The starting design was a 72-residue helical minibinder, modelled against a largely helical surface of GTP pyrophosphokinase from Methylobacterium.

Target sequence: MPTIYEAHSFAAVAHAGQLDKGGQPYIRHLERVANLALARAGHARLVDGLPVDPQAVMMIALLHDVVEDTPRTPADLVAAGFPEPIVAAVRILTKPPARTAYSERIGQVIAAGDLAAILVKMSDNEDNLGPERTLPDAAFLRERYIASFERLKAAAAALGYTGV

Starting binder sequence: MSKKRRREVRRRLRKHALELALEKEKKTGDEYFKDFMLKSYFTVIERLLDNFPNVTEKDIQKAKEFFDELFE

Predicted starting complex, target first:
Amino acid sequence: MPTIYEAHSFAAVAHAGQLDKGGQPYIRHLERVANLALARAGHARLVDGLPVDPQAVMMIALLHDVVEDTPRTPADLVAAGFPEPIVAAVRILTKPPARTAYSERIGQVIAAGDLAAILVKMSDNEDNLGPERTLPDAAFLRERYIASFERLKAAAAALGYTGV
Amino acid sequence: MSKKRRREVRRRLRKHALELALEKEKKTGDEYFKDFMLKSYFTVIERLLDNFPNVTEKDIQKAKEFFDELFE
């Protein structure tokens, strides 16, 4: 199984040259999501006693856009040695080929019932609302991320998660 | 828990985290990843301090073991 160092390297190489809307390397977004998701996985494990693997959560967070936003495929993740639970969570977090409304995407993530994927998606929404991401001047995007975060939090709570 | 206790716990966990991050940097030669490791550890430390009304010695030991295994 790859280490978090190797997962970070995989993501950094795959996203090389990609910038966020603020002009920062895209890997910075992935790193922030990984840190937020790790804190949630830590809470789930240490406070809630849930069987979440914090290493897996960090790797899923680092890789969560790699299939969606780069030429990498789930087969490339398997070839790199990532175990099936990590590859499956990345697939859950990758939008399907068919055009899908954002609220329906959130419903699909929730329906999959994978706490690790839910915690990563919560952390992704949190980063999108945070000061390091440049939101467009459209208030509807902010409202969308707030609404989806609340839905994801409720789903995590249904699985026993008591964190924020 | 008291502000004094909170500072002590933070210091102890940050010291352990720094030792692990520097050890990893020595093996990899990667200062950037060392900084990422520290941000990761510090994020966990602050969430633990915010969410635990009383951090016990057992909790501190569990956190250190968690840190030890995270970035192997």

The binder's second helix supplied most of the interface. At one end, its Tyr32, Phe33 and Phe36 lay over a target patch that included Ile4, Tyr5, His8 and Glu31, and from there it ran past the target's Asn35 toward His43. The third helix rested against the target's Leu38, Pro54 and Met58, while the end of the first helix and the following loop met Tyr5.

All structures and outcomes were computed rather than measured, with each effect judged by comparing the scores of predicted interfaces. Every mutation was made in, and compared with, the best design so far, called the template.

## Design 1: S40T

S40T, in the middle of the second helix, was predicted to weaken binding greatly. Ser40 had formed a hydrogen bond with the target's Asn35. Threonine kept that bond and reached the target's Met58, while the binder's Phe66 lost contact with the target's Leu38. The extra methyl group may have been hard to accommodate where the helices approached closely. The starting design remained the template.

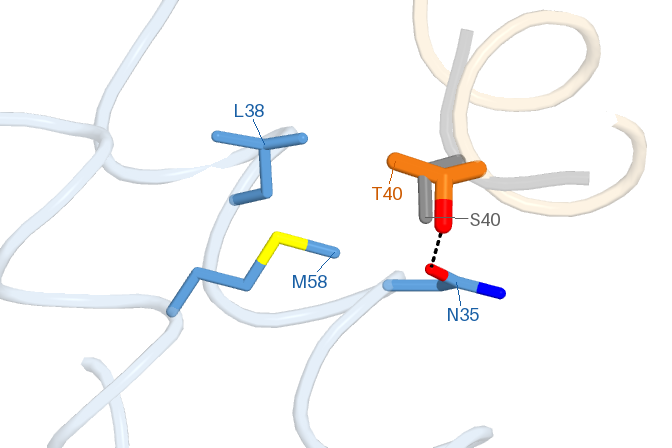
S40T, with the old side chain in gray, the new one in orange, and the target's Asn35, Leu38 and Met58 in blue. In every panel, a dashed line is a polar contact in that particular model; a bond that most other predictions lack is treated as absent in the text.

## Design 2: T43R

With T43R, a turn further along the helix, the modelled interface improved. Threonine had touched the target's Asn35, and the longer arginine extended to Leu36 as well. Elsewhere, the binder's Met37 gained contact with the target's Ile4 and Met58, although its Arg47 lost a salt bridge to the target's Glu126. The benefit could have come from the added reach or from removing threonine, whose β-branched side chain suits a helix poorly. T43R was carried forward.

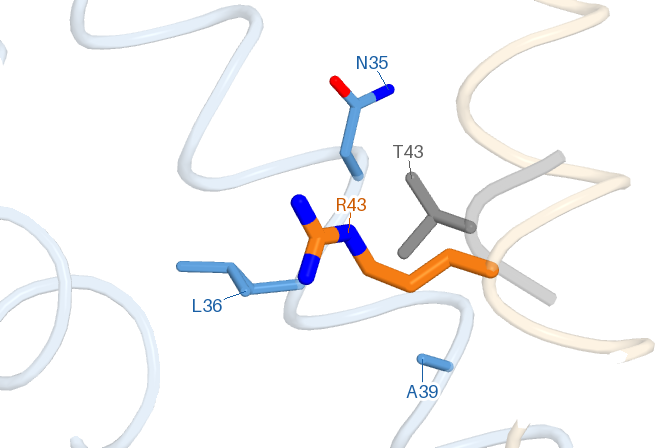
T43R beside the target's Asn35, Leu36 and Ala39.

## Design 3: F33I

F33I, near the start of the second helix, was far inferior by the score. The phenylalanine ring had spanned the target's Ile4, Tyr5 and His8, whereas isoleucine reached only Tyr5. The binder's neighboring Tyr32 also lost its hydrogen bond to the target's Arg28. Hydrophobicity alone was apparently insufficient on a patch suited to a broad, flat ring, and Phe33 was retained.

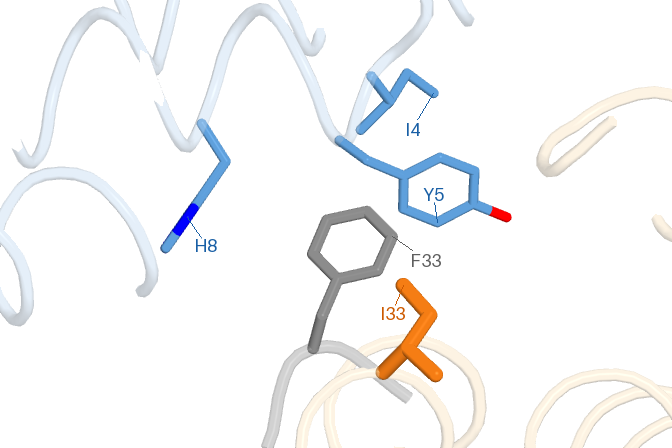
F33I with the target's Ile4, Tyr5 and His8.

## Design 4: L70K

In the third helix, L70K was predicted to destabilize the complex. Leucine had nestled among the target's nonpolar Ile4, Leu38 and Pro54. Lysine gave up these contacts and made only a backbone hydrogen bond with the target's Gln55, probably a poor exchange for covering a hydrophobic patch. The template kept its leucine.

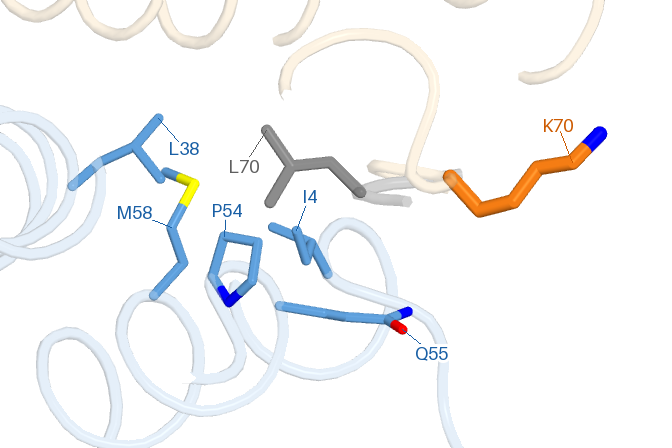
L70K among the target's Ile4, Leu38, Pro54, Gln55 and Met58.

## Design 5: K62F

K62F, earlier in the third helix, left predicted binding about the same. Lysine had only grazed the target's Leu46, and phenylalanine did no more. The position seemed too peripheral for a hydrophobic ring to bury useful surface, and the mutation was not adopted.

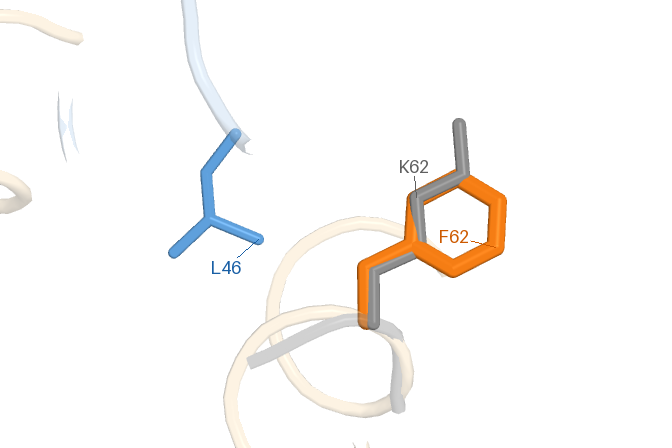
K62F and the target's Leu46.

## Design 6: D30W

The modelled interface deteriorated sharply with D30W, in the loop between the first two helices. Aspartate had both leaned against the target's Tyr5 and formed a hydrogen bond with it. Tryptophan kept the contact without the bond, and the binder's Thr28 lost touch with the same tyrosine. The bulky indole may have disturbed the way the loop fitted around that ring. Asp30 stayed in the template.

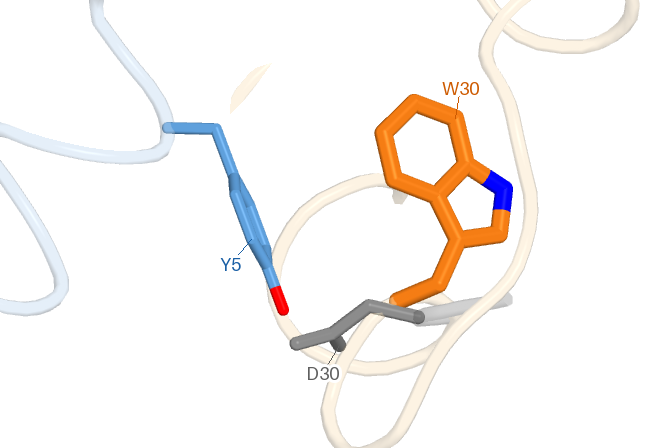
D30W next to the target's Tyr5.

## Design 7: E69D

E69D, near the end of the third helix, was level with the template by the score. Glutamate had formed a salt bridge with the target's Arg45 and touched Pro54, but it also lay near the like-charged Asp53. The shorter aspartate exchanged all of these for a backbone hydrogen bond with the target's Gln55. Lost attraction and relieved repulsion may have roughly cancelled, and Glu69 was kept.

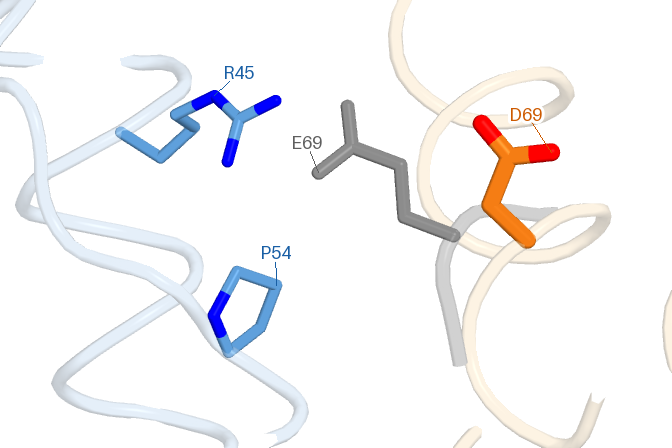
E69D with the target's Arg45 and Pro54.

## Design 8: F36G

F36G, in the second helix, was predicted to weaken binding. The ring had covered the target's His8, Glu31, Ala34 and Met58, whereas glycine made only glancing contact with Asn35. The binder's Phe33 took over part of the vacated surface, but its Asp30 and Tyr32 lost their hydrogen bonds to the target's Tyr5 and Arg28, respectively. Both the missing bulk and glycine's flexibility in a helix plausibly contributed. The mutation was set aside.

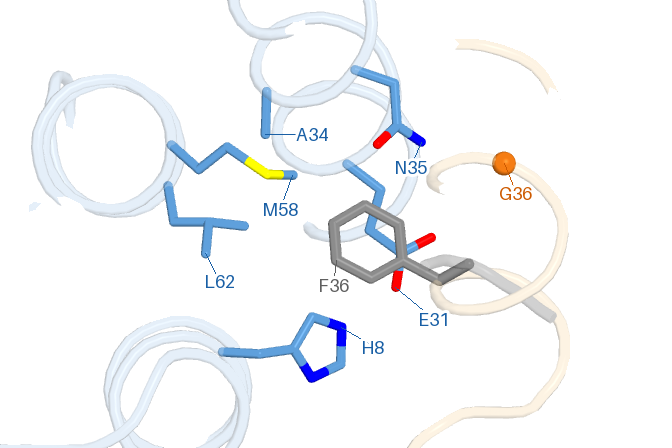
F36G amid the target's His8, Glu31, Ala34, Asn35, Met58 and Leu62.

## Design 9: K24E

K24E, a charge reversal in the first helix, was predicted to stabilize the complex. Lysine had made no consistent contact with the target, and glutamate merely brushed the target's Tyr5, so direct contacts did not explain the gain. One possibility was that removing a positive charge benefited a helix already rich in lysine and arginine. K24E joined T43R in the new template.

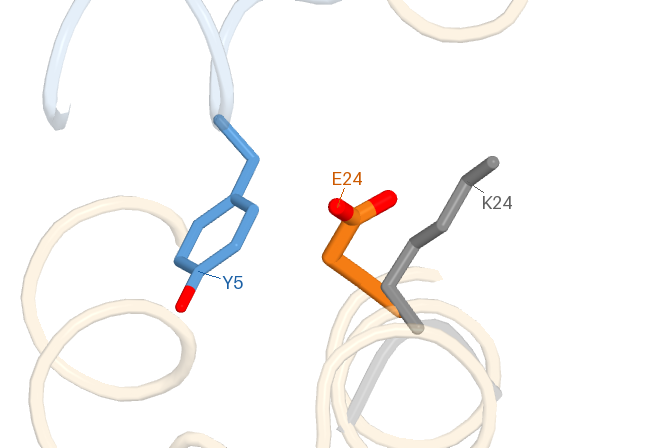
K24E and the target's Tyr5.

## Design 10: D30S

The loop mutation D30S made no appreciable difference to the score. Serine lost aspartate's hydrogen bond to the target's Tyr5 and scarcely touched the ring. Neither that bond nor the negative charge therefore appeared essential, which pointed to size as the likelier difficulty with tryptophan. The template was unchanged.

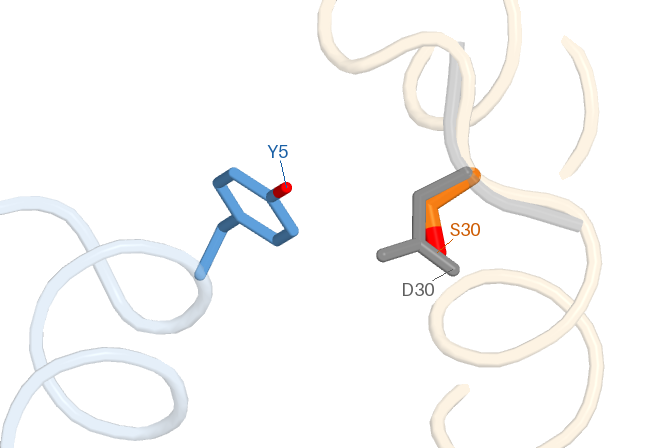
D30S near the target's Tyr5.

## Design 11: F33P

A large loss of binding strength was predicted for F33P, in the second helix. Of the target's Ile4, Tyr5 and His8, proline retained contact only with His8. The hydrogen bonds from the binder's Asp30 to the target's Tyr5, and from Tyr32 to the target's Arg28, also disappeared. As with isoleucine, removing the aromatic ring seemed to unsettle its surroundings, and proline may additionally have strained the helix. The mutation was discarded.

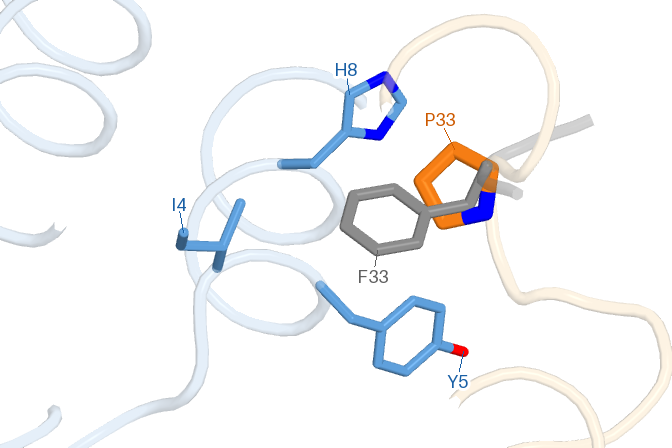
F33P beside the target's Ile4, Tyr5 and His8.

## Design 12: R47Q

R47Q, late in the second helix, was predicted to leave the complex about as stable as before. Arginine had lain against the target's Ala39 and His43, forming hydrogen bonds with Tyr161 and the backbone of Val164. Glutamine kept only the Ala39 contact. The lost bonds may have been worth little, or their loss may have been offset by removing a positive charge near the target's Arg40. The binder's Arg47 was retained.

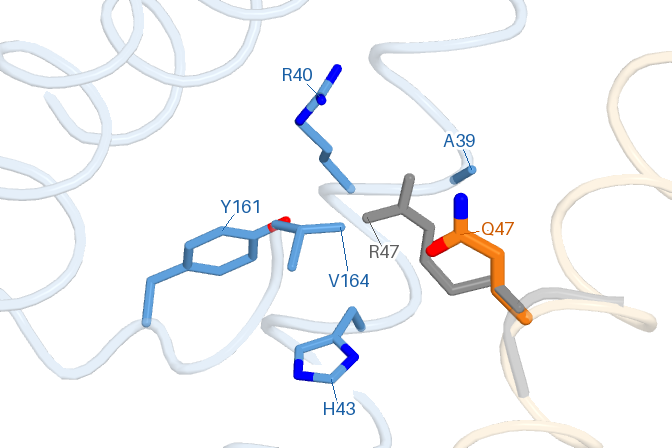
R47Q with the target's Ala39, Arg40, His43, Tyr161 and Val164.

## Design 13: R43A

By the score, R43A in the second helix was comparable to the template. Arginine had stretched across the target's Asn35, Leu36 and Ala39, while alanine only skimmed Asn35 and Ala39. This suggested that the earlier gain from T43R owed little to arginine's reach. Alanine and arginine both favor helices more than threonine does, an explanation consistent with all three residues. Arg43 stayed in place.

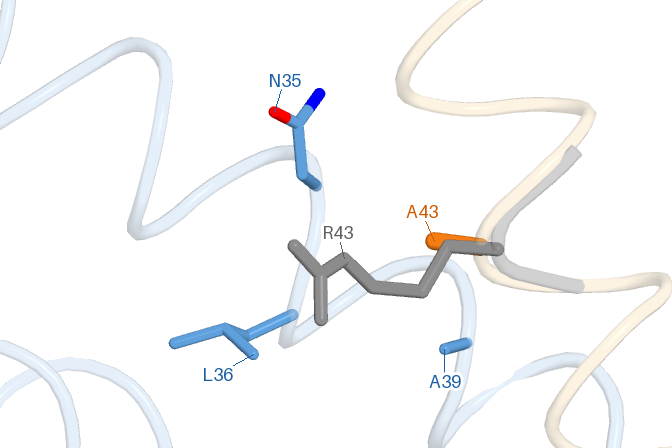
R43A alongside the target's Asn35, Leu36 and Ala39.

## Design 14: F66T

Predicted binding held steady with F66T, in the third helix. Phenylalanine had contacted a broad target surface comprising Leu38, Ala41, Gly42, Arg45, Leu46 and Pro54. Threonine still met Leu46 and Pro54 and added a hydrogen bond to Arg45, while the binder's Glu69 and Leu70 gained contacts with the target's Gln55. These new interactions may have compensated for the smaller footprint. The mutation was not carried forward.

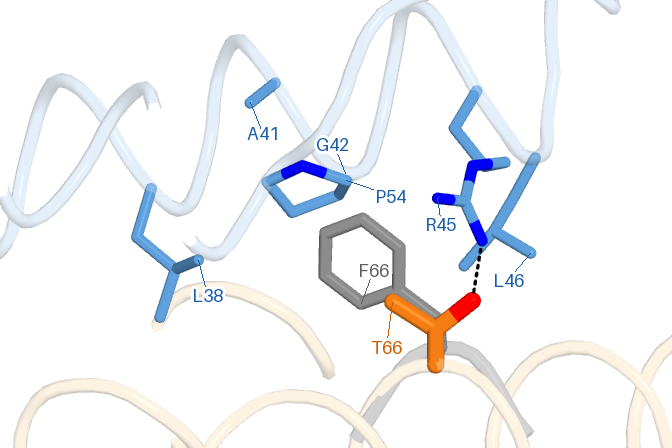
F66T among the target's Leu38, Ala41, Gly42, Arg45, Leu46 and Pro54.

## Design 15: D30Y

D30Y, in the loop after the first helix, was inferior by the score. The new tyrosine touched the target's Tyr5 but lacked aspartate's hydrogen bond. Because serine had lost that bond without penalty, bulk was again the more plausible cause, in keeping with the greater cost of the larger tryptophan. The template kept Asp30.

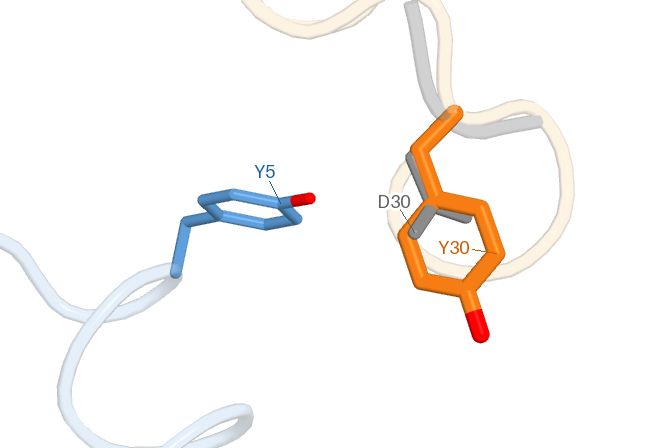
D30Y beside the target's Tyr5.

## Design 16: E24L

The modelled interface neither improved nor deteriorated appreciably with E24L, in the first helix. Glutamate's faint contact with the target's Tyr5 disappeared, and leucine found no lasting partner on the target. A negative charge thus seemed unnecessary at this position, though Glu24 remained in the template.

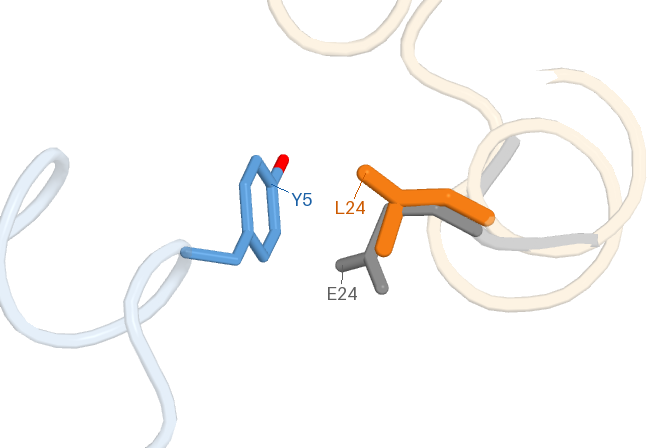
E24L and the target's Tyr5.

## Design 17: E24F

E24F, at the same position, was on a par with the template by the score. Where glutamate had lightly touched the target's Tyr5, the ring made no persistent contact. With glutamate, leucine and phenylalanine performing alike, the benefit of K24E was most simply read as the removal of lysine. No change was carried forward.

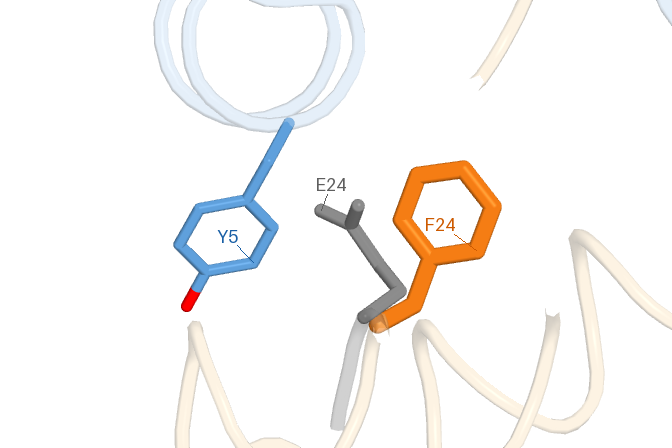
E24F shown with the target's Tyr5.

## Design 18: F33I

F33I, now made in the template containing Glu24, was predicted to destabilize the complex severely. Isoleucine again held on to the target's Tyr5 while losing Ile4 and His8, and the binder's Met37 also parted from the target's Ile4 and Met58. A large penalty in both backgrounds supported the inference that this site depended on the shape of the phenylalanine ring. The mutation was rejected.

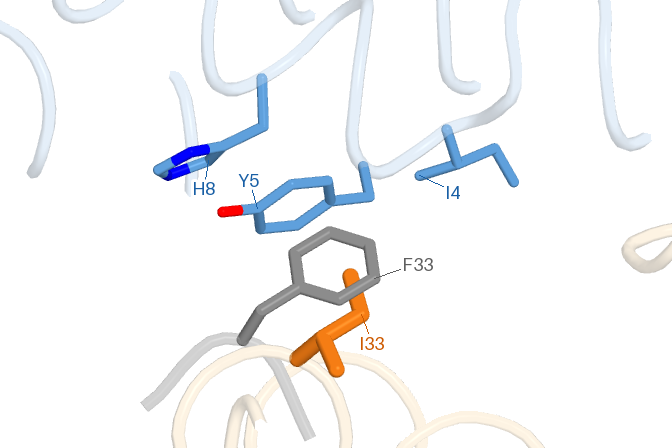
F33I against the target's Ile4, Tyr5 and His8.

## The final design

The best design overall was design 9, which combined T43R and K24E. It was far superior to the starting design by the score, and its interface was predicted with confidence.

Final binder sequence: MSKKRRREVRRRLRKHALELALEEEKKTGDEYFKDFMLKSYFRVIERLLDNFPNVTEKDIQKAKEFFDELFE

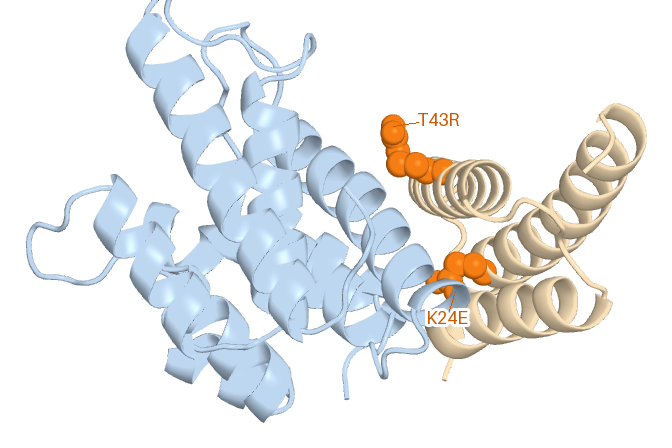
The whole final complex, with the target in pale blue, the binder in pale orange, and the side chains introduced by K24E and T43R as orange spheres.

The predictions favored a binder that covered the target's Ile4, Tyr5, His8 and Met58 with aromatic rings, above all Phe33 and also Phe36, and that placed a nonpolar residue such as Leu70 against the target's Ile4, Leu38 and Pro54. Small side chains were preferred at binder position 40, where serine bonded to the target's Asn35, and at position 30, where aspartate or serine sat beside the target's Tyr5. Position 43 did well with helix-favoring arginine or alanine, and position 24 with glutamate, leucine or phenylalanine. Binder positions 47, 62, 66 and 69 each tolerated the one substitution tried, even where the original residue had extensive contacts or a salt bridge.

The choices to avoid, according to the predictions, were removing the ring at binder position 33 or 36, placing lysine at 24 or 70, using threonine at 40 or 43, and putting a bulky aromatic residue into the loop at 30.